# Mutational analysis of a minibinder against a PadR family transcriptional regulator

## The starting design

The starting design was a helical minibinder of 75 residues that lay against its target, a PadR family transcriptional regulator, mainly through its first helix. All structures and binding effects described here were computed, and none was measured.

Target sequence: MDTTQLLKGVLDLAVLAVLKDEDGYGYDILRRLRAAGLDEVGDASVYGTLRRLFQSGFLTTYVVPSEAGPHRKYYSLNAAGRDQLNRSAKVWREFASTMDTLLDDRGTAA

Starting binder sequence: SERERRREEEIKELAMILFEHLLDYFEERGINPDDSEEVKKKLKDEVIEEVARKNNINLGRLLEILKEEVLRILQ

Computed backbone of the complex, before any changes:
């Protein structure tokens, strides 16, 4: 099982986590996810996630014009999105703790 | 090479930017962007050109990069 298969369950959370610090446009968000170690994330997955989060009421969007290049659509985490991030992060941390316990080799803890 | 990698990144970035604007274009006109069959039917060259022009996306630049890559491979 590779990182791509693990990501299927958590991509919403990963995108919310990226946006909590700074607004971003789609390709920028893709780059930030890959820089964090999610190398297998593709553009279709990021866009699908952004669209799903927007339709769920968690994101605001705006277009930034550019004189020298393309106009870019930015995504911003709104108040409902921040609440969803907090709830989803809690669920993830509880799940990860459970998985760590199941995977722990008793008697080798440091 | 570094030049090839930069060209690939430029294509990918512009394509994703164009893609996002195209789906907004369809949604604004009552076309569900998640309905891939309907999007495929409506995704005409003139729509792509209009959306690119409205959003300052240089389609000529994308074509130029592709042509340069073909010429490089043939050498």
């Amino acid at each position: 099982m590779d990182t791509t298969q693990l990501l299927k369950g958590v991509l919403d959370l990963a995108v919310l986590a990226v946006l909590k610090d700074e607004d971003g446009y789609g390709y920028d968000i893709l780059r930030r996810l890959r820089a964090a170690g999610l190398d297998e994330v593709g553009d279709a997955s990021v866009y699908g996630t952004l669209r799903r989060l927007f339709q769920s009421g968690f994101l605001t969007t705006y277009v930034v014009p550019s004189e020298a290049g393309p106009h870019r659509k930015y995504y911003s985490l709104n108040a409902a999105g921040r609440d969803q991030l907090n709830r989803s992060a809690k669920v993830w941390r509880e799940f990860a703790s459970t998985m760590d316990t199941l995977l722990d080799d008793r008697g080798t803890a440091a | 090479s570094e030049r090839e990698r930069r060209r690939e990144e430029e294509i990918k970035e512009l394509a994703m930017i164009l893609f996002e604007h195209l789906l907004d274009y369809f949604e604004e006109r009552g076309i569900n962007p998640d309905d891939s069959e309907e999007v495929k039917k409506k995704l005409k060259d003139e729509v792509i050109e209009e959306v690119a022009r409205k959003n300052n996306i240089n389609l000529g630049r994308l074509l130029e990069i592709l042509k340069e890559e073909v010429l490089r491979i043939l050498q």

Along helix 1, binder E9, K12, E13 and M16 surrounded target Y27, while binder L14 and I17 rested on target P70. Farther along, binder F19, E20 and L23 met target Y47, and binder D24 paired with target K73. Binder E27, P33 and D34 gathered around target R51, and binder N55 and N56 engaged the target loop from S66 to H71.

Each mutation was made in the binder, and each mutant was compared with its parent sequence, the best design up to that point. A mutation was carried forward only where stated.

## Helix 1 and the target's tyrosines

With L to Y at position 14, predicted engagement with the target remained about steady. Both side chains lay against target P70, and the aromatic ring found no additional partner.

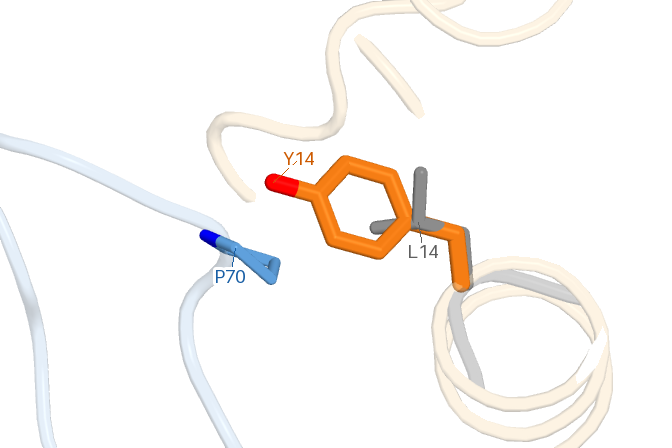
L to Y at position 14 beside target P70, with the old side chain in gray, the new one in orange and the target in blue. Dashes in these pictures mark polar contacts in a single prediction; the discussion ignores those that don't recur across predictions.

Relative to the parent sequence, E to D at position 13 weakened the predicted association. Glutamate had lain against target Y25 and Y27, with a hydrogen bond to Y25 and salt bridges to target R31 and R72. Aspartate kept only the contacts with Y27 and R72. It has the same charge but is one methylene shorter, and probably could not span the site.

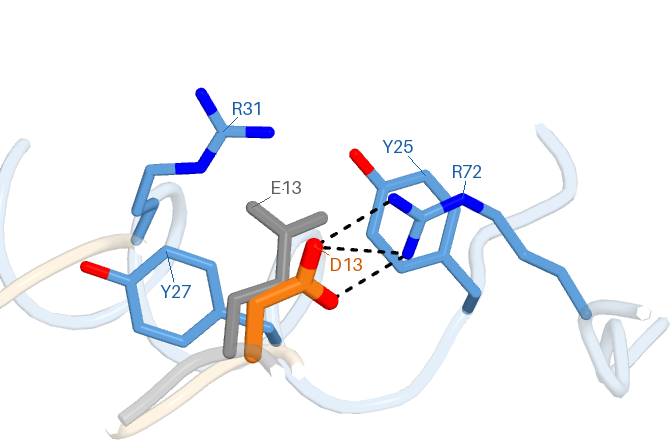
E to D at position 13, with target Y25, Y27, R31 and R72.

The mutant with E to N at position 20, modelled against the target, showed a large loss in affinity. Glutamate had rested on target Y47 and hydrogen-bonded to target Y75. The mutant could not be placed reliably, so a need for glutamate's reach or charge could only be inferred.

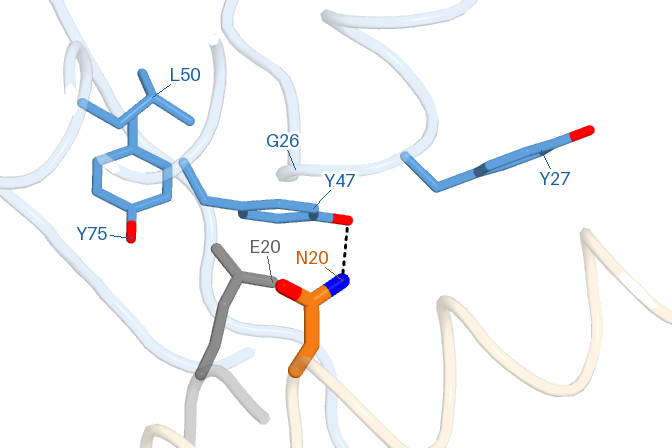
E to N at position 20, with target G26, Y27, Y47, L50 and Y75.

After I to Y at position 17, engagement was expected to stay much the same. Tyrosine preserved isoleucine's contacts with target P70 and R72, added a hydrogen bond to that arginine and reached target Y25. Binder E13 lost its own hold on Y25, however, so the gains and losses may have cancelled.

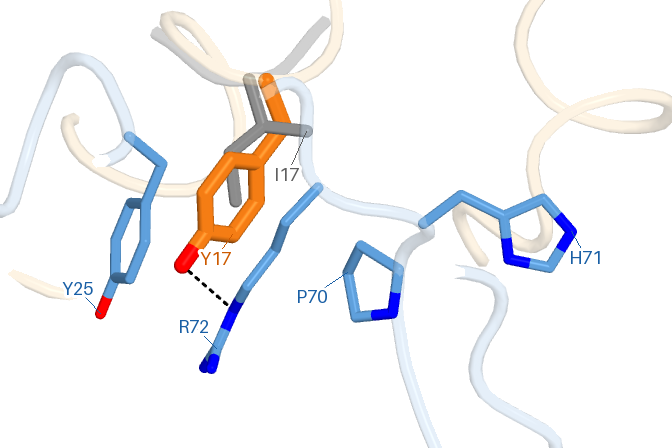
I to Y at position 17, with target Y25, P70, H71 and R72.

Compared with the parent sequence, E to Q at position 13 weakened the modelled association. Glutamine still touched target Y27 but lost target Y25 and the salt bridges to target R31 and R72. Because it is close to glutamate in size, the result suggested that charge mattered here as well as length.

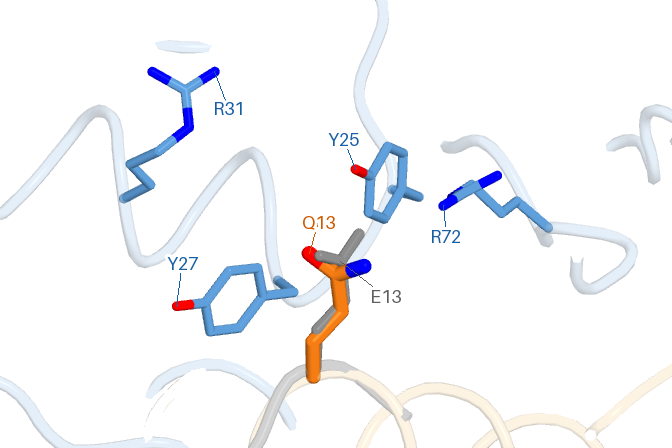
E to Q at position 13, with target Y25, Y27, R31 and R72.

The mutant with F to I at position 19 showed essentially no change in computed affinity. Isoleucine lay against target Y47 as phenylalanine had, suggesting that this hydrophobic contact did not require an aromatic ring.

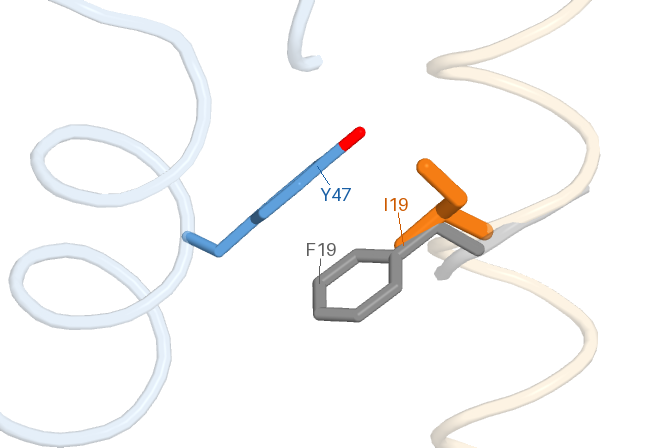
F to I at position 19, with target Y47.

## Around the target's P70 loop and R51

With N to W at position 56, engagement was predicted to fade. In this binder loop, asparagine had hydrogen-bonded to the backbone of target S66 and G69 and nestled against target G69 and H71. Tryptophan touched and hydrogen-bonded to H71 alone, and binder N55 lost its packing there. The small amide was probably better suited to the exposed backbone than the bulky indole.

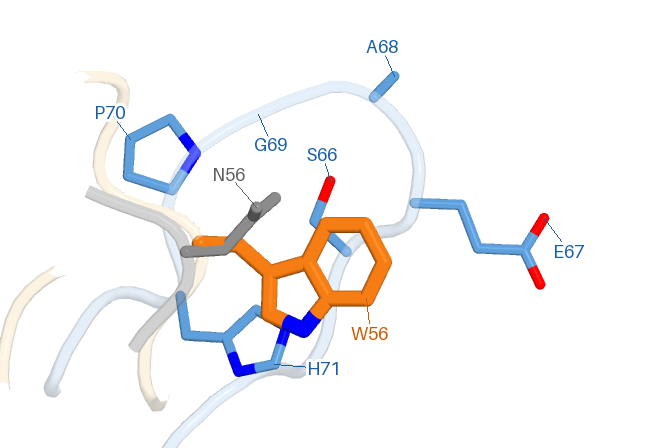
N to W at position 56, with the target loop from S66 to H71.

Relative to the parent sequence, I to K at position 17 greatly weakened the predicted association, and no dependable binding arrangement emerged. Both isoleucine and tyrosine had fitted against target P70 and R72. Lysine would bring a positive charge beside that arginine, a plausible reason why it was not tolerated.

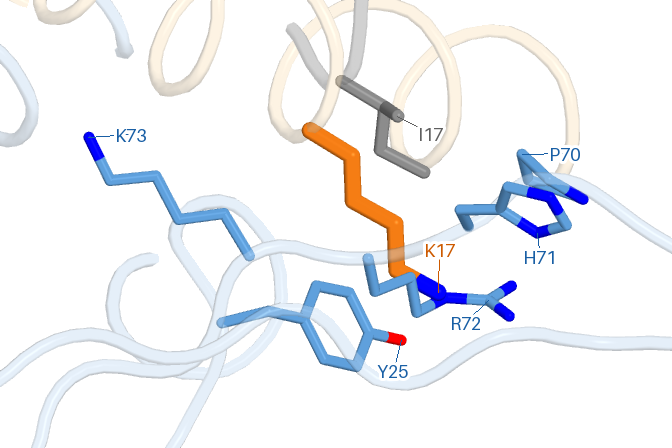
I to K at position 17, overlaid on the parent's pose, with target Y25, P70, H71, R72 and K73.

The mutant with D to Y at position 34, modelled against the target, showed a loss in affinity. This loop aspartate had formed a salt bridge with target R51. Tyrosine hydrogen-bonded to the arginine and lay against it, while binder P33 lost contact with it. These neutral interactions apparently did not make up for the charge pair.

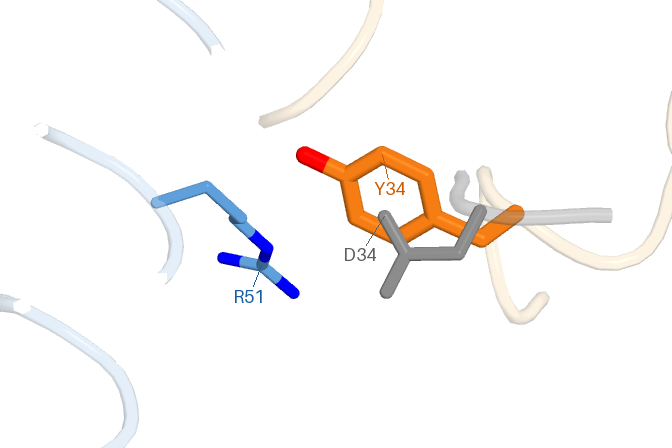
D to Y at position 34, with target R51.

After E to L at position 27, predicted engagement declined. Glutamate, late in helix 1, had also formed a salt bridge with target R51, whereas leucine made no lasting contact with the target. This again suggested that the arginine favored acidic partners.

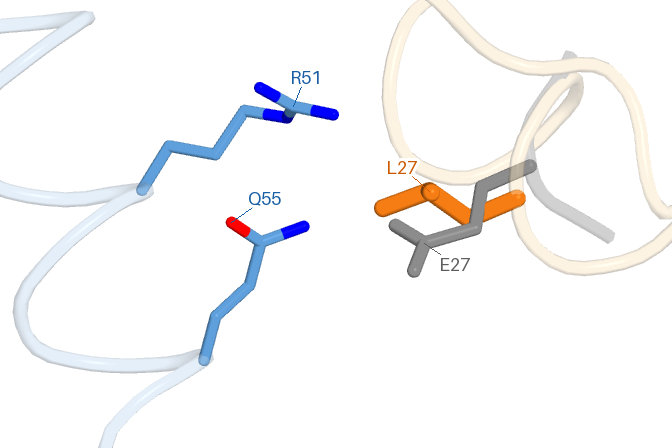
E to L at position 27, with target R51 and Q55.

Compared with the parent sequence, N to S at position 55 left the modelled association about the same. This helix 3 residue no longer packed against target H71, but the hydrogen bond between their backbones survived. That bond needs no particular side chain, which may explain the tolerance.

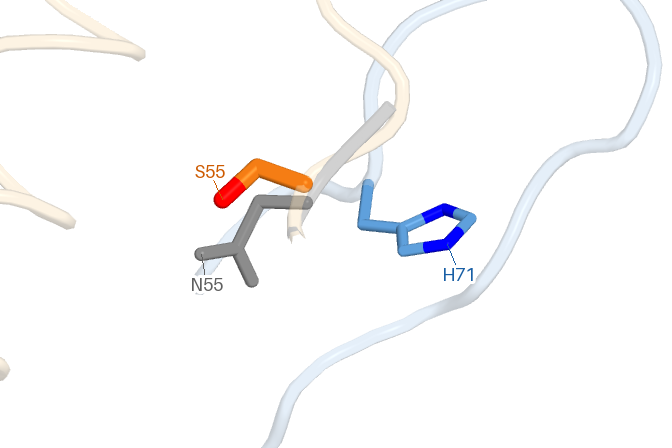
N to S at position 55, with target H71.

## Helix 1 between target Y27 and Y47

The mutant with E to F at position 13 showed a loss in computed affinity. The ring lay against target Y25, Y27, P70 and R72, but could not reproduce glutamate's hydrogen bond or salt bridges. Together with the aspartate and glutamine mutants, this implied a need for negative charge at glutamate's full reach.

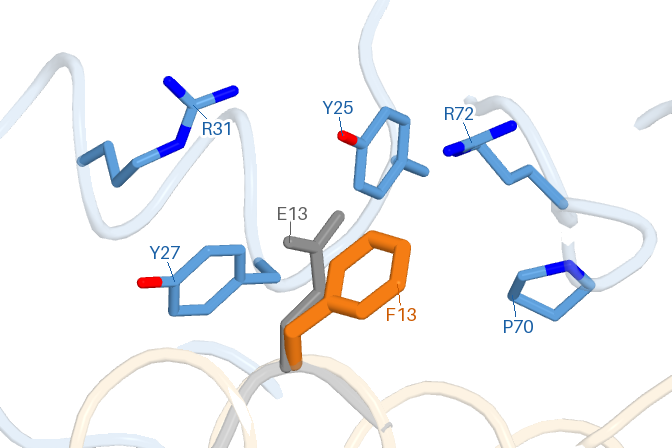
E to F at position 13, with target Y25, Y27, R31, P70 and R72.

With E to M at position 20, engagement was predicted to fall sharply. Methionine stayed against target Y47 and touched target Y75, but the hydrogen bond to Y75 was gone. Since neither a shorter amide nor a long nonpolar chain could substitute, a carboxylate within reach of that tyrosine's hydroxyl was probably the important feature.

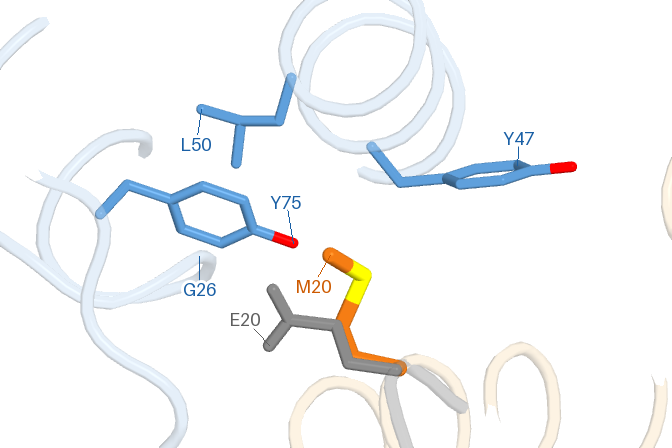
E to M at position 20, with target G26, Y47, L50 and Y75.

Relative to the parent sequence, K to F at position 12 strengthened the predicted association, and this mutant became the new parent. Lysine had rested on target Y27, which phenylalanine only grazed, so direct contact did not explain the gain. Nearby, binder M16 gave up target V46 but gained packing with target L30 and Y47 and a backbone hydrogen bond to Y47. Binder E9 lost its hydrogen bond to target Y27, and binder L23 its contact with target Y47. The repacking may have helped, as may the removal of a positive charge that had approached target R34 in several earlier mutants.

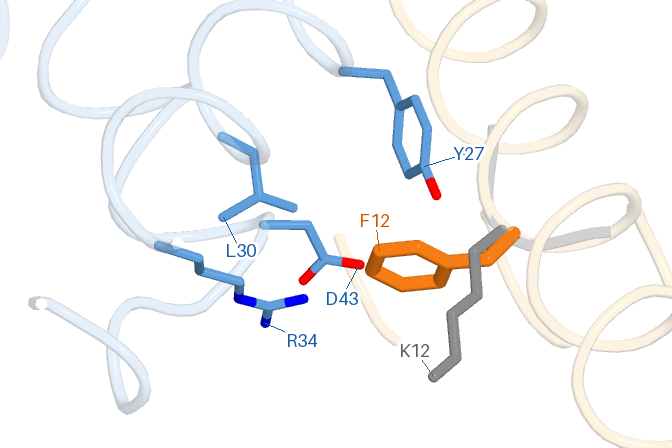
K to F at position 12, with target Y27, L30, R34 and D43.

## The loop after helix 1 and the periphery

The mutant with D to L at position 34, modelled against the target, showed a large loss in affinity. In the parent sequence, which now carried F12, aspartate paired with target R51 and hydrogen-bonded to target Q55. Leucine can make neither interaction, and the mutant had no reliable placement. As with tyrosine, loss of the charge was a likely cause.

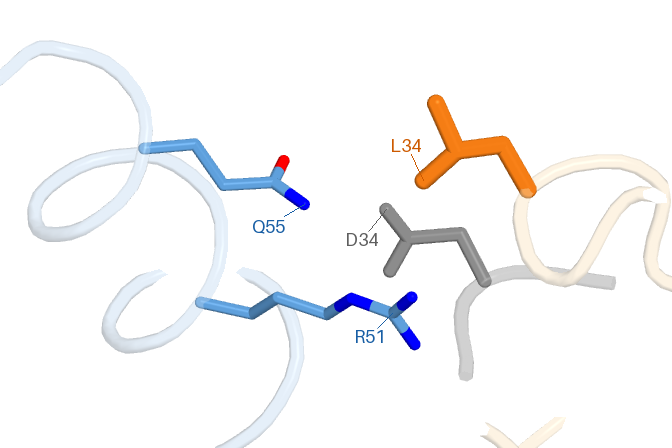
D to L at position 34, with target R51 and Q55.

After E to Q at position 64, predicted engagement dropped steeply. Neither side chain at this helix 4 position touched the target consistently. Elsewhere, packing was lost between binder E20 and target Y75 and between binder H21 and target H71, as was the hydrogen bond from binder D34 to target Q55, although binder N56 gained contact with H71. These indirect shifts did not clearly explain so large an effect.

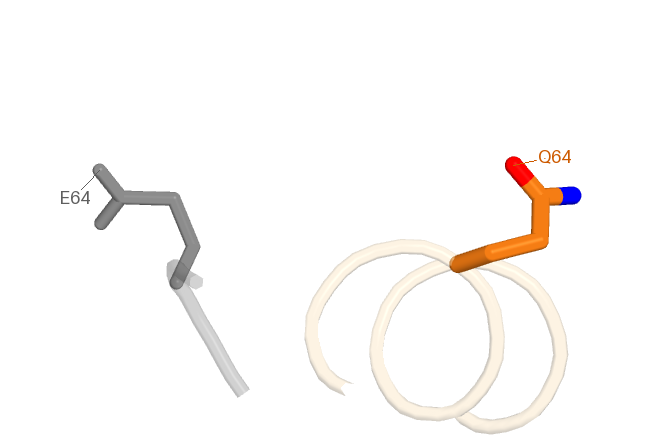
E to Q at position 64, with the parent binder overlaid on the mutant's pose and no target residue near enough to draw.

Compared with the parent sequence, N to D at position 32 strengthened the modelled association, and the mutation was carried forward. Neither residue in this loop position made a persistent target contact. Binder E13 gained a salt bridge with target R31, and binder M16 and L23 regained target V46 and Y47, respectively. Meanwhile, M16 lost target L30 and its backbone bond to Y47, and binder H21 no longer packed against target H71. The added negative charge may have complemented the basic target surface or steadied the loop, but the contacts did not establish a cause.

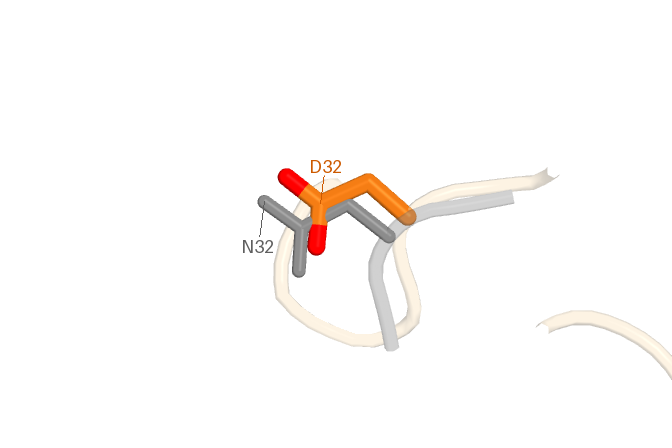
N to D at position 32, with no target residue near enough to draw.

## The interface as a whole

The best design combined K to F at position 12 with N to D at position 32. It was predicted to bind far better than the starting design, and its interface was modelled with confidence.

Final binder sequence: SERERRREEEIFELAMILFEHLLDYFEERGIDPDDSEEVKKKLKDEVIEEVARKNNINLGRLLEILKEEVLRILQ

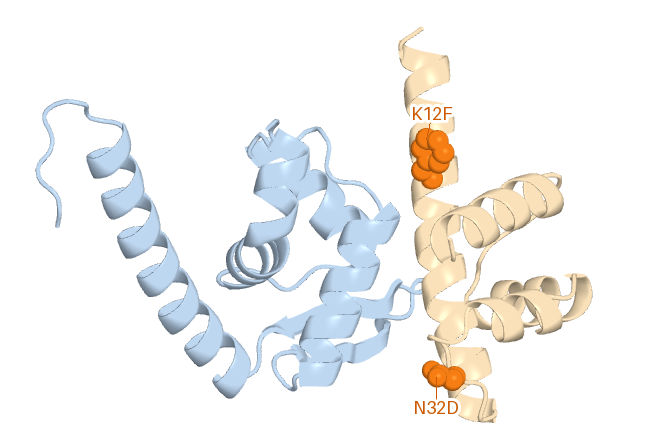
The final complex, with the target in pale blue, the binder in pale orange and the side chains that differ from the start as orange spheres.

The predictions favored a helix that laid hydrophobic side chains on the target's tyrosines and P70, with acidic residues placed to meet nearby basic and hydroxyl groups. The clearest preferences were for glutamate at binder position 20, facing target Y75, glutamate at 13, bridging target R31 and R72, and aspartate at 34, meeting target R51 and Q55. Asparagine at 56 suited the backbone of the target loop. Glutamate was also preferred to leucine at 27, although its salt bridge was absent from the final model.

Around these polar contacts, phenylalanine was favored over lysine at binder position 12 and finally rested on target Y27, beside the well-packed but untested binder M16. Positions 14, 17, 19 and 55 each tolerated an uncharged alternative without clear benefit. The predictions disfavored shortening E13, neutralizing the tested interface acids, putting lysine at 17 beside target R72, and placing tryptophan at 56. They also favored acids over amides at positions 32 and 64, so residues without a steady target contact could not be assumed free to vary.